# Reading an antibody interface with a Paenibacillus DUF1877 protein

Target, a DUF1877 family protein from Paenibacillus: MKIYRLDELEGSCYIEVLPGPYRNRCWNVDSIYMDEETFGYLESAVEKEYEPYDHYAFNELDAERWRRIVNRLEETLIFLKGRPQAEELKEHIGFIFTSSETDFIEALEENMDQLIRLMQEFVDWIAFQLQNHKVISILGI

Starting antibody Fv: VH: QVQLVQSGAEVKKPGASVKVSCKAFGYTFTKHALHWVRQAPGQGLEWVGWIAPGFGVTNYAQKFQGRVTMTRDTSISTAYMELSRLRSDDTAVYYCARPGYRKTIFGIWGQGTMVTVSS VL: DIQMTQSPSSVSASVGDRVTIACRASESIKKALNWYQQRPGKAPQLLIYAAKDLASGVPSRFSGSGSGTDFTLTINSLQPEDFATYYCQQRYKFEYTFGGGTKLEIK

Predicted starting complex, target first:
Amino acid sequence: MKIYRLDELEGSCYIEVLPGPYRNRCWNVDSIYMDEETFGYLESAVEKEYEPYDHYAFNELDAERWRRIVNRLEETLIFLKGRPQAEELKEHIGFIFTSSETDFIEALEENMDQLIRLMQEFVDWIAFQLQNHKVISILGI
Amino acid sequence: QVQLVQSGAEVKKPGASVKVSCKAFGYTFTKHALHWVRQAPGQGLEWVGWIAPGFGVTNYAQKFQGRVTMTRDTSISTAYMELSRLRSDDTAVYYCARPGYRKTIFGIWGQGTMVTVSS
Amino acid sequence: DIQMTQSPSSVSASVGDRVTIACRASESIKKALNWYQQRPGKAPQLLIYAAKDLASGVPSRFSGSGSGTDFTLTINSLQPEDFATYYCQQRYKFEYTFGGGTKLEIK
């Protein structure tokens, strides 16, 4: 479970998070990347603040939506740090595949620790990018 | 309902070009990538490439690089695949496909277009 | 390119049988493996994605397993409509590649 930069990618099936609007290309050097299962844990927060969001599409979200998404992710961070039971997870995080939930629960404590670190890193990166950008795009393939 | 409808069968001679169309219904055409896959008679499936219709970004399989061109007309929600310098081994059914509704992958296929290359 | 090797190339079986189809990738594709069913004269249809997740409307007699390089499709209690050709496909990196197919025939 990791946030990647362009030079770290080993495959092609990543969600790209691009500072600014879509630039007529994917694989931008200033973007961050997550595999779709990892980004899937964050998608519930995105979908709740941007109803037109689509995992397999190019999405441009403005700074106001991103602030609301960050607020939701910060609430989810507090929840996860409280060490919830597996049954409570679905109300707070998303699972892109049915198997994603099963696999997460099989190593619950380790996966929860990794997700807390990932989500904090993502929130911090978004907050930094919003200082210089009015839009941050999510590019699916 | 989401649907992909392809153009009709084509018969071509070696050295010619073919252009197959794929018209999209029931979704925002510019928001989803569209893939092309072919199948020679009695053979398996082969990925040809994809197009992101909103901006026209393409990626082609190496085997087809230099012979395939994927385009679209967003005003009529239609994608095209053109294959040039046809050979007899390009005889195949050509499918367009996209990721399925919401979180499924390649869940939506066109009906296929038979392209026959013969002398 | 990631090569996908599918076995067997064909299998004969009776209604009610359990059938297992194997797919091997030339390098790790983690769980980025799809299975398709293709009936004669029809377009392929997505059966399983992410190695083991059933597509919408797929009966529970179908199951997928595996990760890394070795994957399996299992059909429990074979039905008449299951006689088709089955393809695996890796979605880990471009170019997407398919297995050679397994034709399931009625005995």

The site consists largely of target loops. The heavy chain faces target Y22, N24 and the stretch from D54 to F58. The light chain faces target G11 to C13, F97 to S99, and the acidic E36, E37 and D103.

Antibody residues are marked heavy or light and numbered sequentially along each chain. Each step mutates the parent, meaning the best design so far. All structures and outcomes here come from computer prediction, not laboratory measurement.

## The light CDR3 loop

Step 1. What does light R91Q/Y96K do?

Result: Predicted affinity falls sharply. In the parent, light R91 forms a salt bridge with target E36, and both mutated residues rest against target C13. The mutant cannot be placed reliably, so lost charge pairing and packing are only plausible causes.

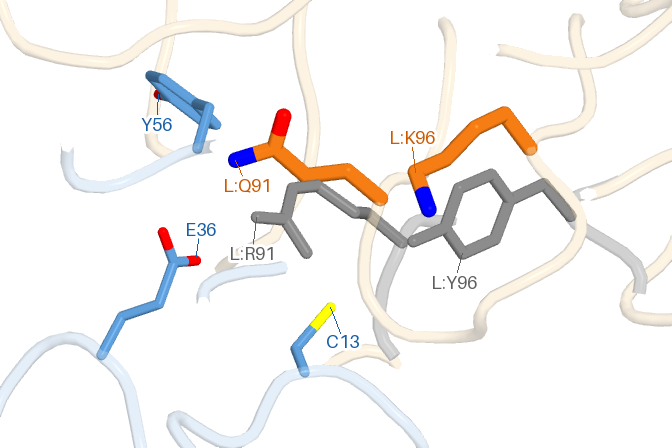
Light R91Q/Y96K near target C13, E36 and Y56, with old side chains gray, new ones orange and target residues blue. Dashes in these pictures mark polar contacts in a single prediction; the discussion ignores those that don't recur across predictions.

Step 2. How does light F94T fare?

Result: It is predicted to weaken binding. Threonine keeps the backbone hydrogen bond to target S12 but trades the ring's packing for another hydrogen bond. Light Y92 also gains a bond to the target E10 backbone. These polar gains apparently do not replace the aromatic surface.

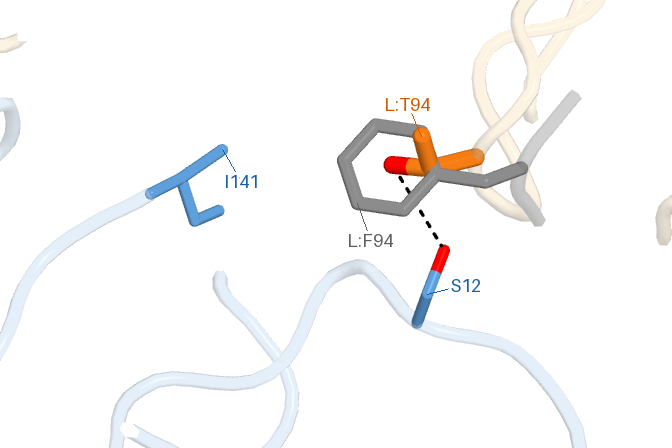
Light F94T beside target S12 and I141.

## The heavy loops and light CDR1

Step 3. What follows from heavy I105Y?

Result: Predicted affinity holds about level, and the parent stays. Both side chains lie against target Y56, suggesting that either a branched or an aromatic group serves here.

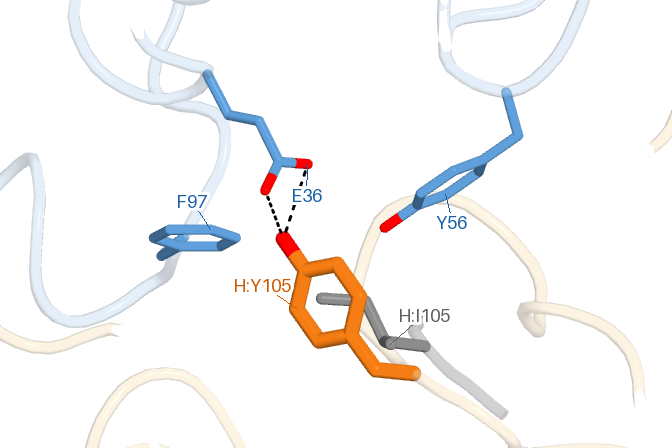
Heavy I105Y with target E36, Y56 and F97.

Step 4. What happens with heavy F55I and light K31N together?

Result: The pair is predicted to weaken binding greatly. In the parent, heavy F55 leans on target Y22 and N24, while light K31 forms salt bridges with target E37 and D103. Losing either ring or charge could matter, but the mutant has no dependable structure to inspect.

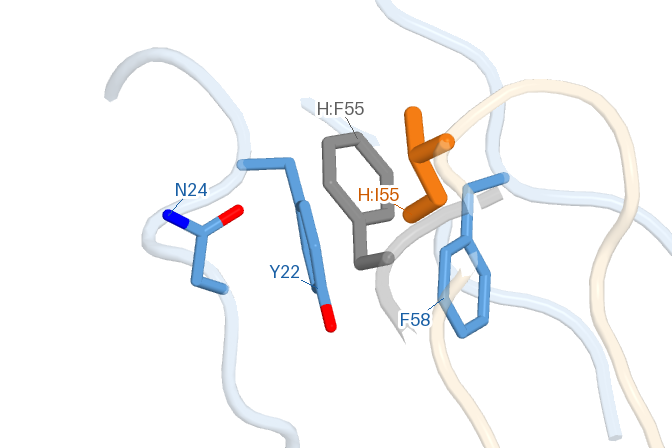
Heavy F55I near target Y22, N24 and F58.

Step 5. What is the effect of heavy H32Y/A52I?

Result: Predicted affinity rises, making this the new parent. Heavy Y32 keeps histidine's hydrogen bond to target D54 and adds packing against target D54, Y56 and A57. Heavy I52 retains contact with target F58 and reaches target C26. Both larger residues seem to fill available space, though their contributions cannot be separated.

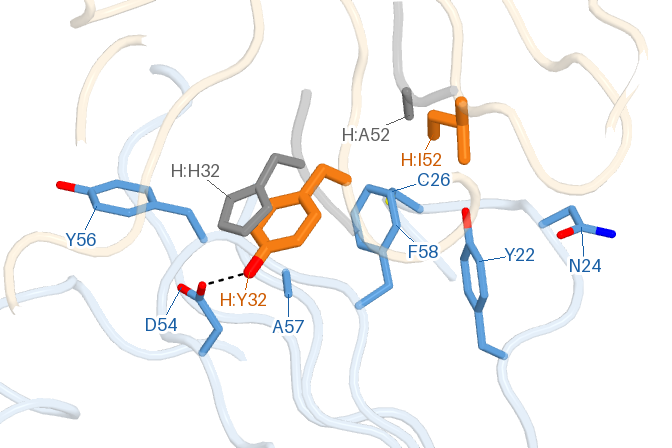
Heavy H32Y/A52I among target C26, D54, Y56, A57 and F58.

Step 6. How does heavy I52A/K103F compare?

Result: Predicted affinity falls. Back as alanine, heavy 52 loses target C26 and F58 and only grazes target Y22. Heavy F103 exchanges a salt bridge to target E47 for packing against target H55 and I96. Either loss could outweigh the new contacts.

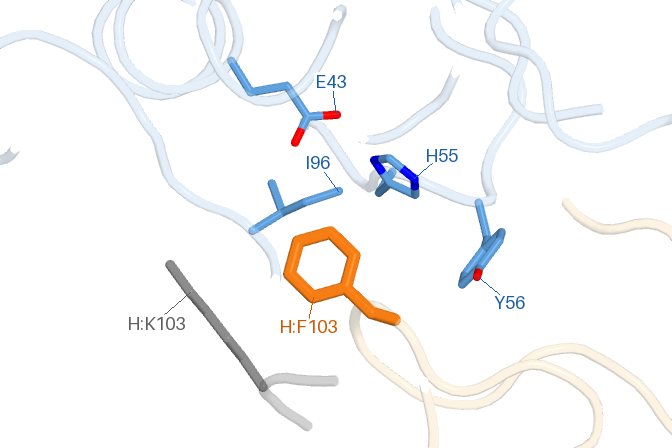
Heavy K103F near target H55, Y56 and I96, with the old binder overlaid on the new pose.

Step 7. What does heavy P99R change?

Result: Predicted affinity is essentially unchanged, so proline stays. Arginine preserves contact with target Y56 and adds hydrogen bonds to the backbone of target G140 and I141. The cost of immobilizing and desolvating a long, charged side chain may cancel that gain.

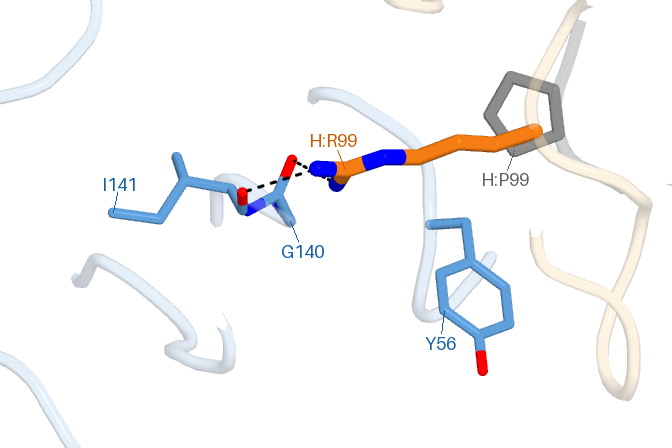
Heavy P99R with target Y56, G140 and I141.

Step 8. What comes of heavy T104P?

Result: It is predicted to strengthen binding and joins the parent. Threonine has no consistent target contact, whereas proline sits against target Y56 and may also stiffen the loop. Elsewhere, heavy W50 meets target I141, the heavy R102 backbone bonds to target D54, and light K31 packs against target E37.

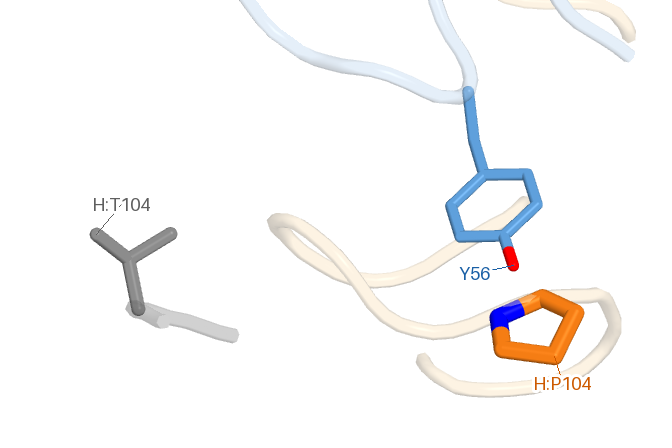
Heavy T104P beside target Y56, with the old binder overlaid on the new pose.

## The light chain face and the heavy CDR1 edge

Step 9. How do heavy T30F and light R91V fare together?

Result: Predicted affinity falls steeply. Heavy 30 only skims the target as either residue. In this parent, light R91 pairs with target E36 and hydrogen bonds to target S12 and the I141 backbone, while valine merely brushes target C13. Losing that network is the likelier cause, although it is not isolated.

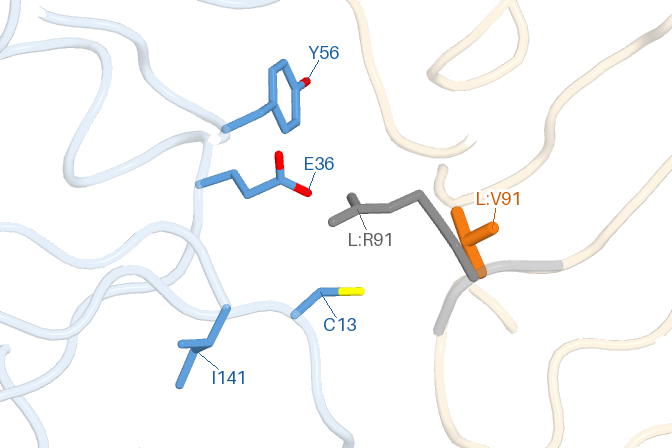
Light R91V near target C13, E36 and I141.

Step 10. What does light Y49D do?

Result: The mutation is predicted to weaken binding. This framework tyrosine lies against target F97, which aspartate hardly reaches, and several contacts elsewhere disappear. A short, charged group is probably a poor partner for that aromatic ring.

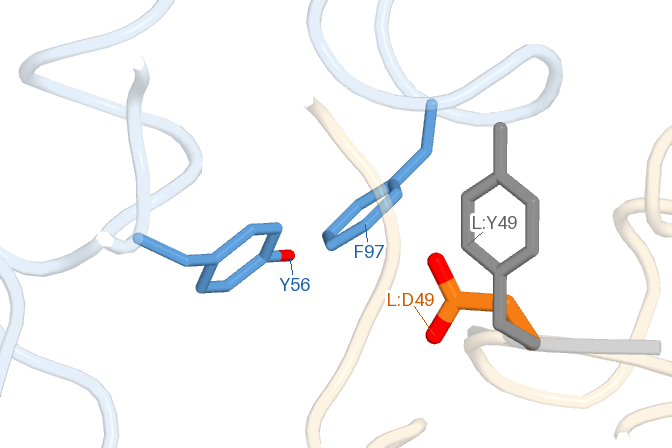
Light Y49D beside target Y56 and F97.

Step 11. What about light K93L?

Result: Predicted affinity falls. Lysine packs against target G11, while leucine makes only glancing contact, and light Y92 loses a backbone hydrogen bond to target S12. Light F94 picks up target G11, but the branched leucine may still fit this turn less well.

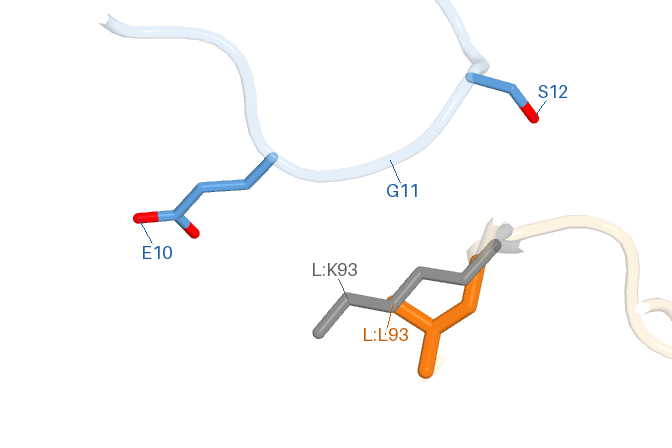
Light K93L with target E10, G11 and S12.

Step 12. How does light R91K compare?

Result: It is predicted to weaken binding. Lysine keeps the salt bridge to target E36 and the bond to the target I141 backbone, but its own backbone no longer bonds to target S12. Charge alone seems insufficient, and arginine's broad guanidinium group may position the loop better.

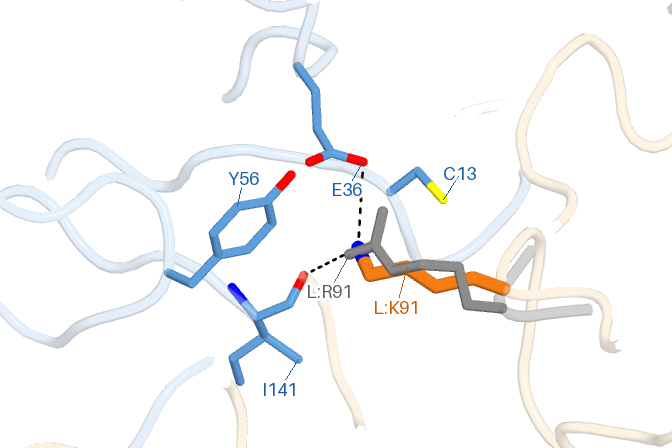
Light R91K near target C13, E36 and I141.

Step 13. What follows from light A32P/R91L?

Result: There is a large fall in predicted affinity. Light 32 grazes target C13 before and after. Leucine loses arginine's polar contacts, including the target E36 salt bridge, and neighboring light Y92 loses its bonds to target S12. This echoes the other light 91 replacements, though proline could also distort its loop.

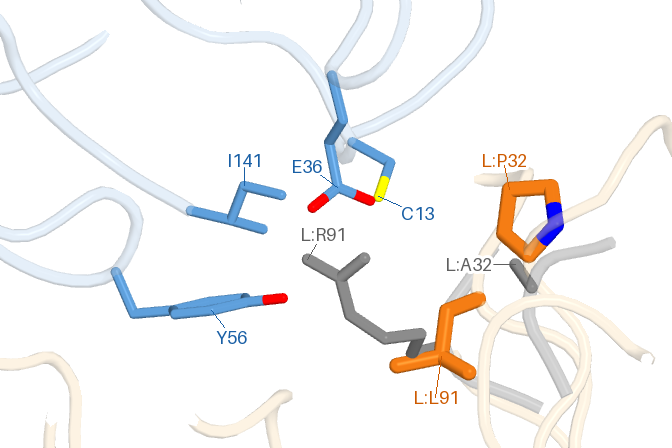
Light A32P/R91L with target C13, E36 and I141.

## Across the heavy chain face

Step 14. What is the effect of heavy Y32P/G54I?

Result: Binding is predicted to weaken greatly. Proline gives up tyrosine's hydrogen bond and packing around target D54, and adjacent heavy K31 loses its backbone bond to target F58. Heavy G54 brushes target N24, whereas isoleucine finds no lasting contact, and heavy F55 shifts from target N24 toward Y22 and F58. Both loops may be disturbed.

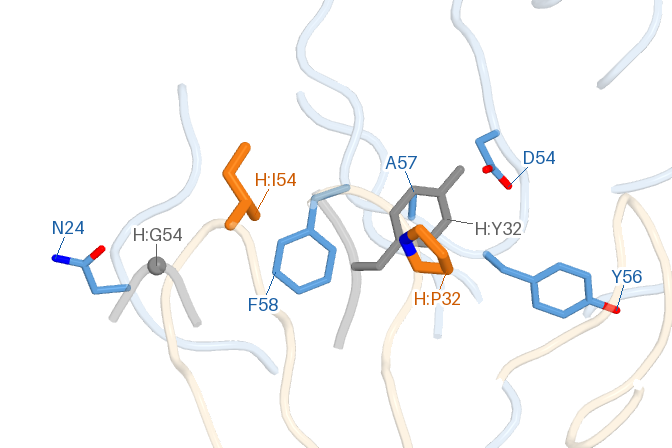
Heavy Y32P/G54I among target N24, D54, Y56, A57 and F58.

Step 15. What happens with heavy A33I/V57N?

Result: Predicted affinity rises, and both mutations are carried forward. Heavy A33 scarcely reaches target F58, while isoleucine packs against target I141 as heavy W50 loses that contact. Heavy N57 gives up valine's packing against target R25. Meanwhile, heavy I52 reaches target W27, and the backbones of heavy T30 and F55 bond to target Y22 and N24, respectively. The benefit may come from this wider resettling and cannot be assigned to either mutation.

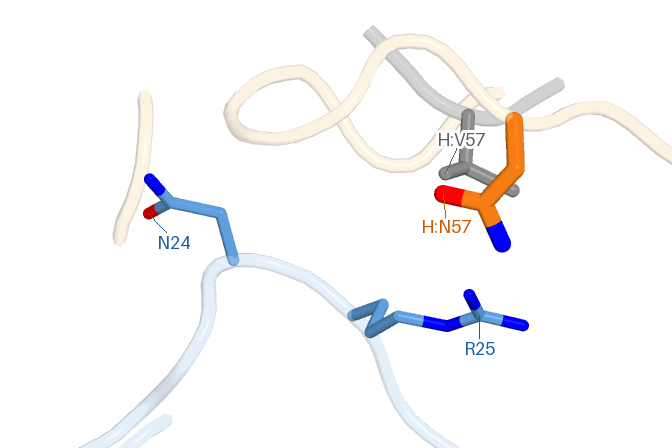
Heavy V57N beside target N24 and R25.

Step 16. What does heavy R102K change?

Result: Predicted affinity stays about the same, and the parent is retained. Both residues form a salt bridge with target E47 and a backbone hydrogen bond to target D54, so either positive side chain appears adequate.

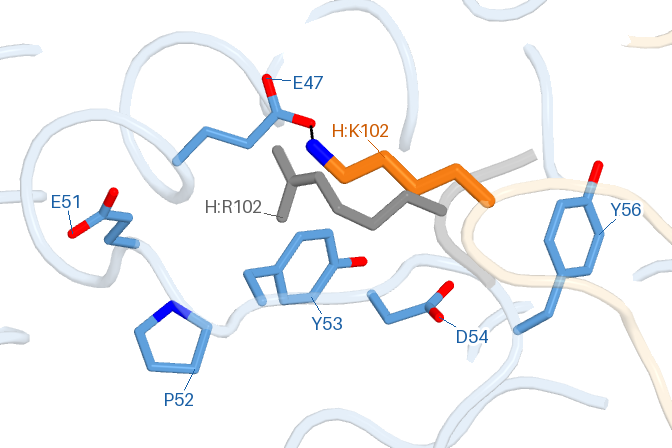
Heavy R102K near target E47, Y53 and D54.

## The whole interface

The best design comes from step 15 and carries heavy H32Y/A33I/A52I/V57N/T104P with an unchanged light chain. Its interface is modelled with confidence, and its predicted affinity is far above that of the start.

Final design: VH: QVQLVQSGAEVKKPGASVKVSCKAFGYTFTKYILHWVRQAPGQGLEWVGWIIPGFGNTNYAQKFQGRVTMTRDTSISTAYMELSRLRSDDTAVYYCARPGYRKPIFGIWGQGTMVTVSS VL: DIQMTQSPSSVSASVGDRVTIACRASESIKKALNWYQQRPGKAPQLLIYAAKDLASGVPSRFSGSGSGTDFTLTINSLQPEDFATYYCQQRYKFEYTFGGGTKLEIK

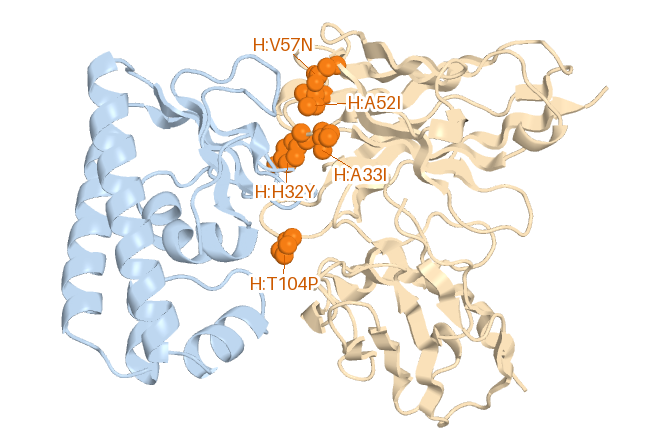
The final complex, with the target pale blue, the binder pale orange and side chains that differ from the start as orange spheres.

On the heavy chain, the predictions favor close packing around the target's aromatic and hydrophobic residues. Heavy P104 against target Y56 helps by itself. Tyrosine at heavy 32 and isoleucines at heavy 33 and 52 are supported only as parts of paired mutations. Heavy 102 accepts arginine or lysine opposite target E47, while arginine at heavy 99 or tyrosine at heavy 105 brings no clear gain.

On the light chain, the predictions favor arginine at 91 facing target E36, aromatic rings at 49 and 94 against target F97 and S12, and lysine at 93 beside target G11. Paired mutations also suggest keeping light K31 and heavy F55. The changes to avoid are replacing light R91, even with lysine, and exchanging well-packed rings for small polar groups.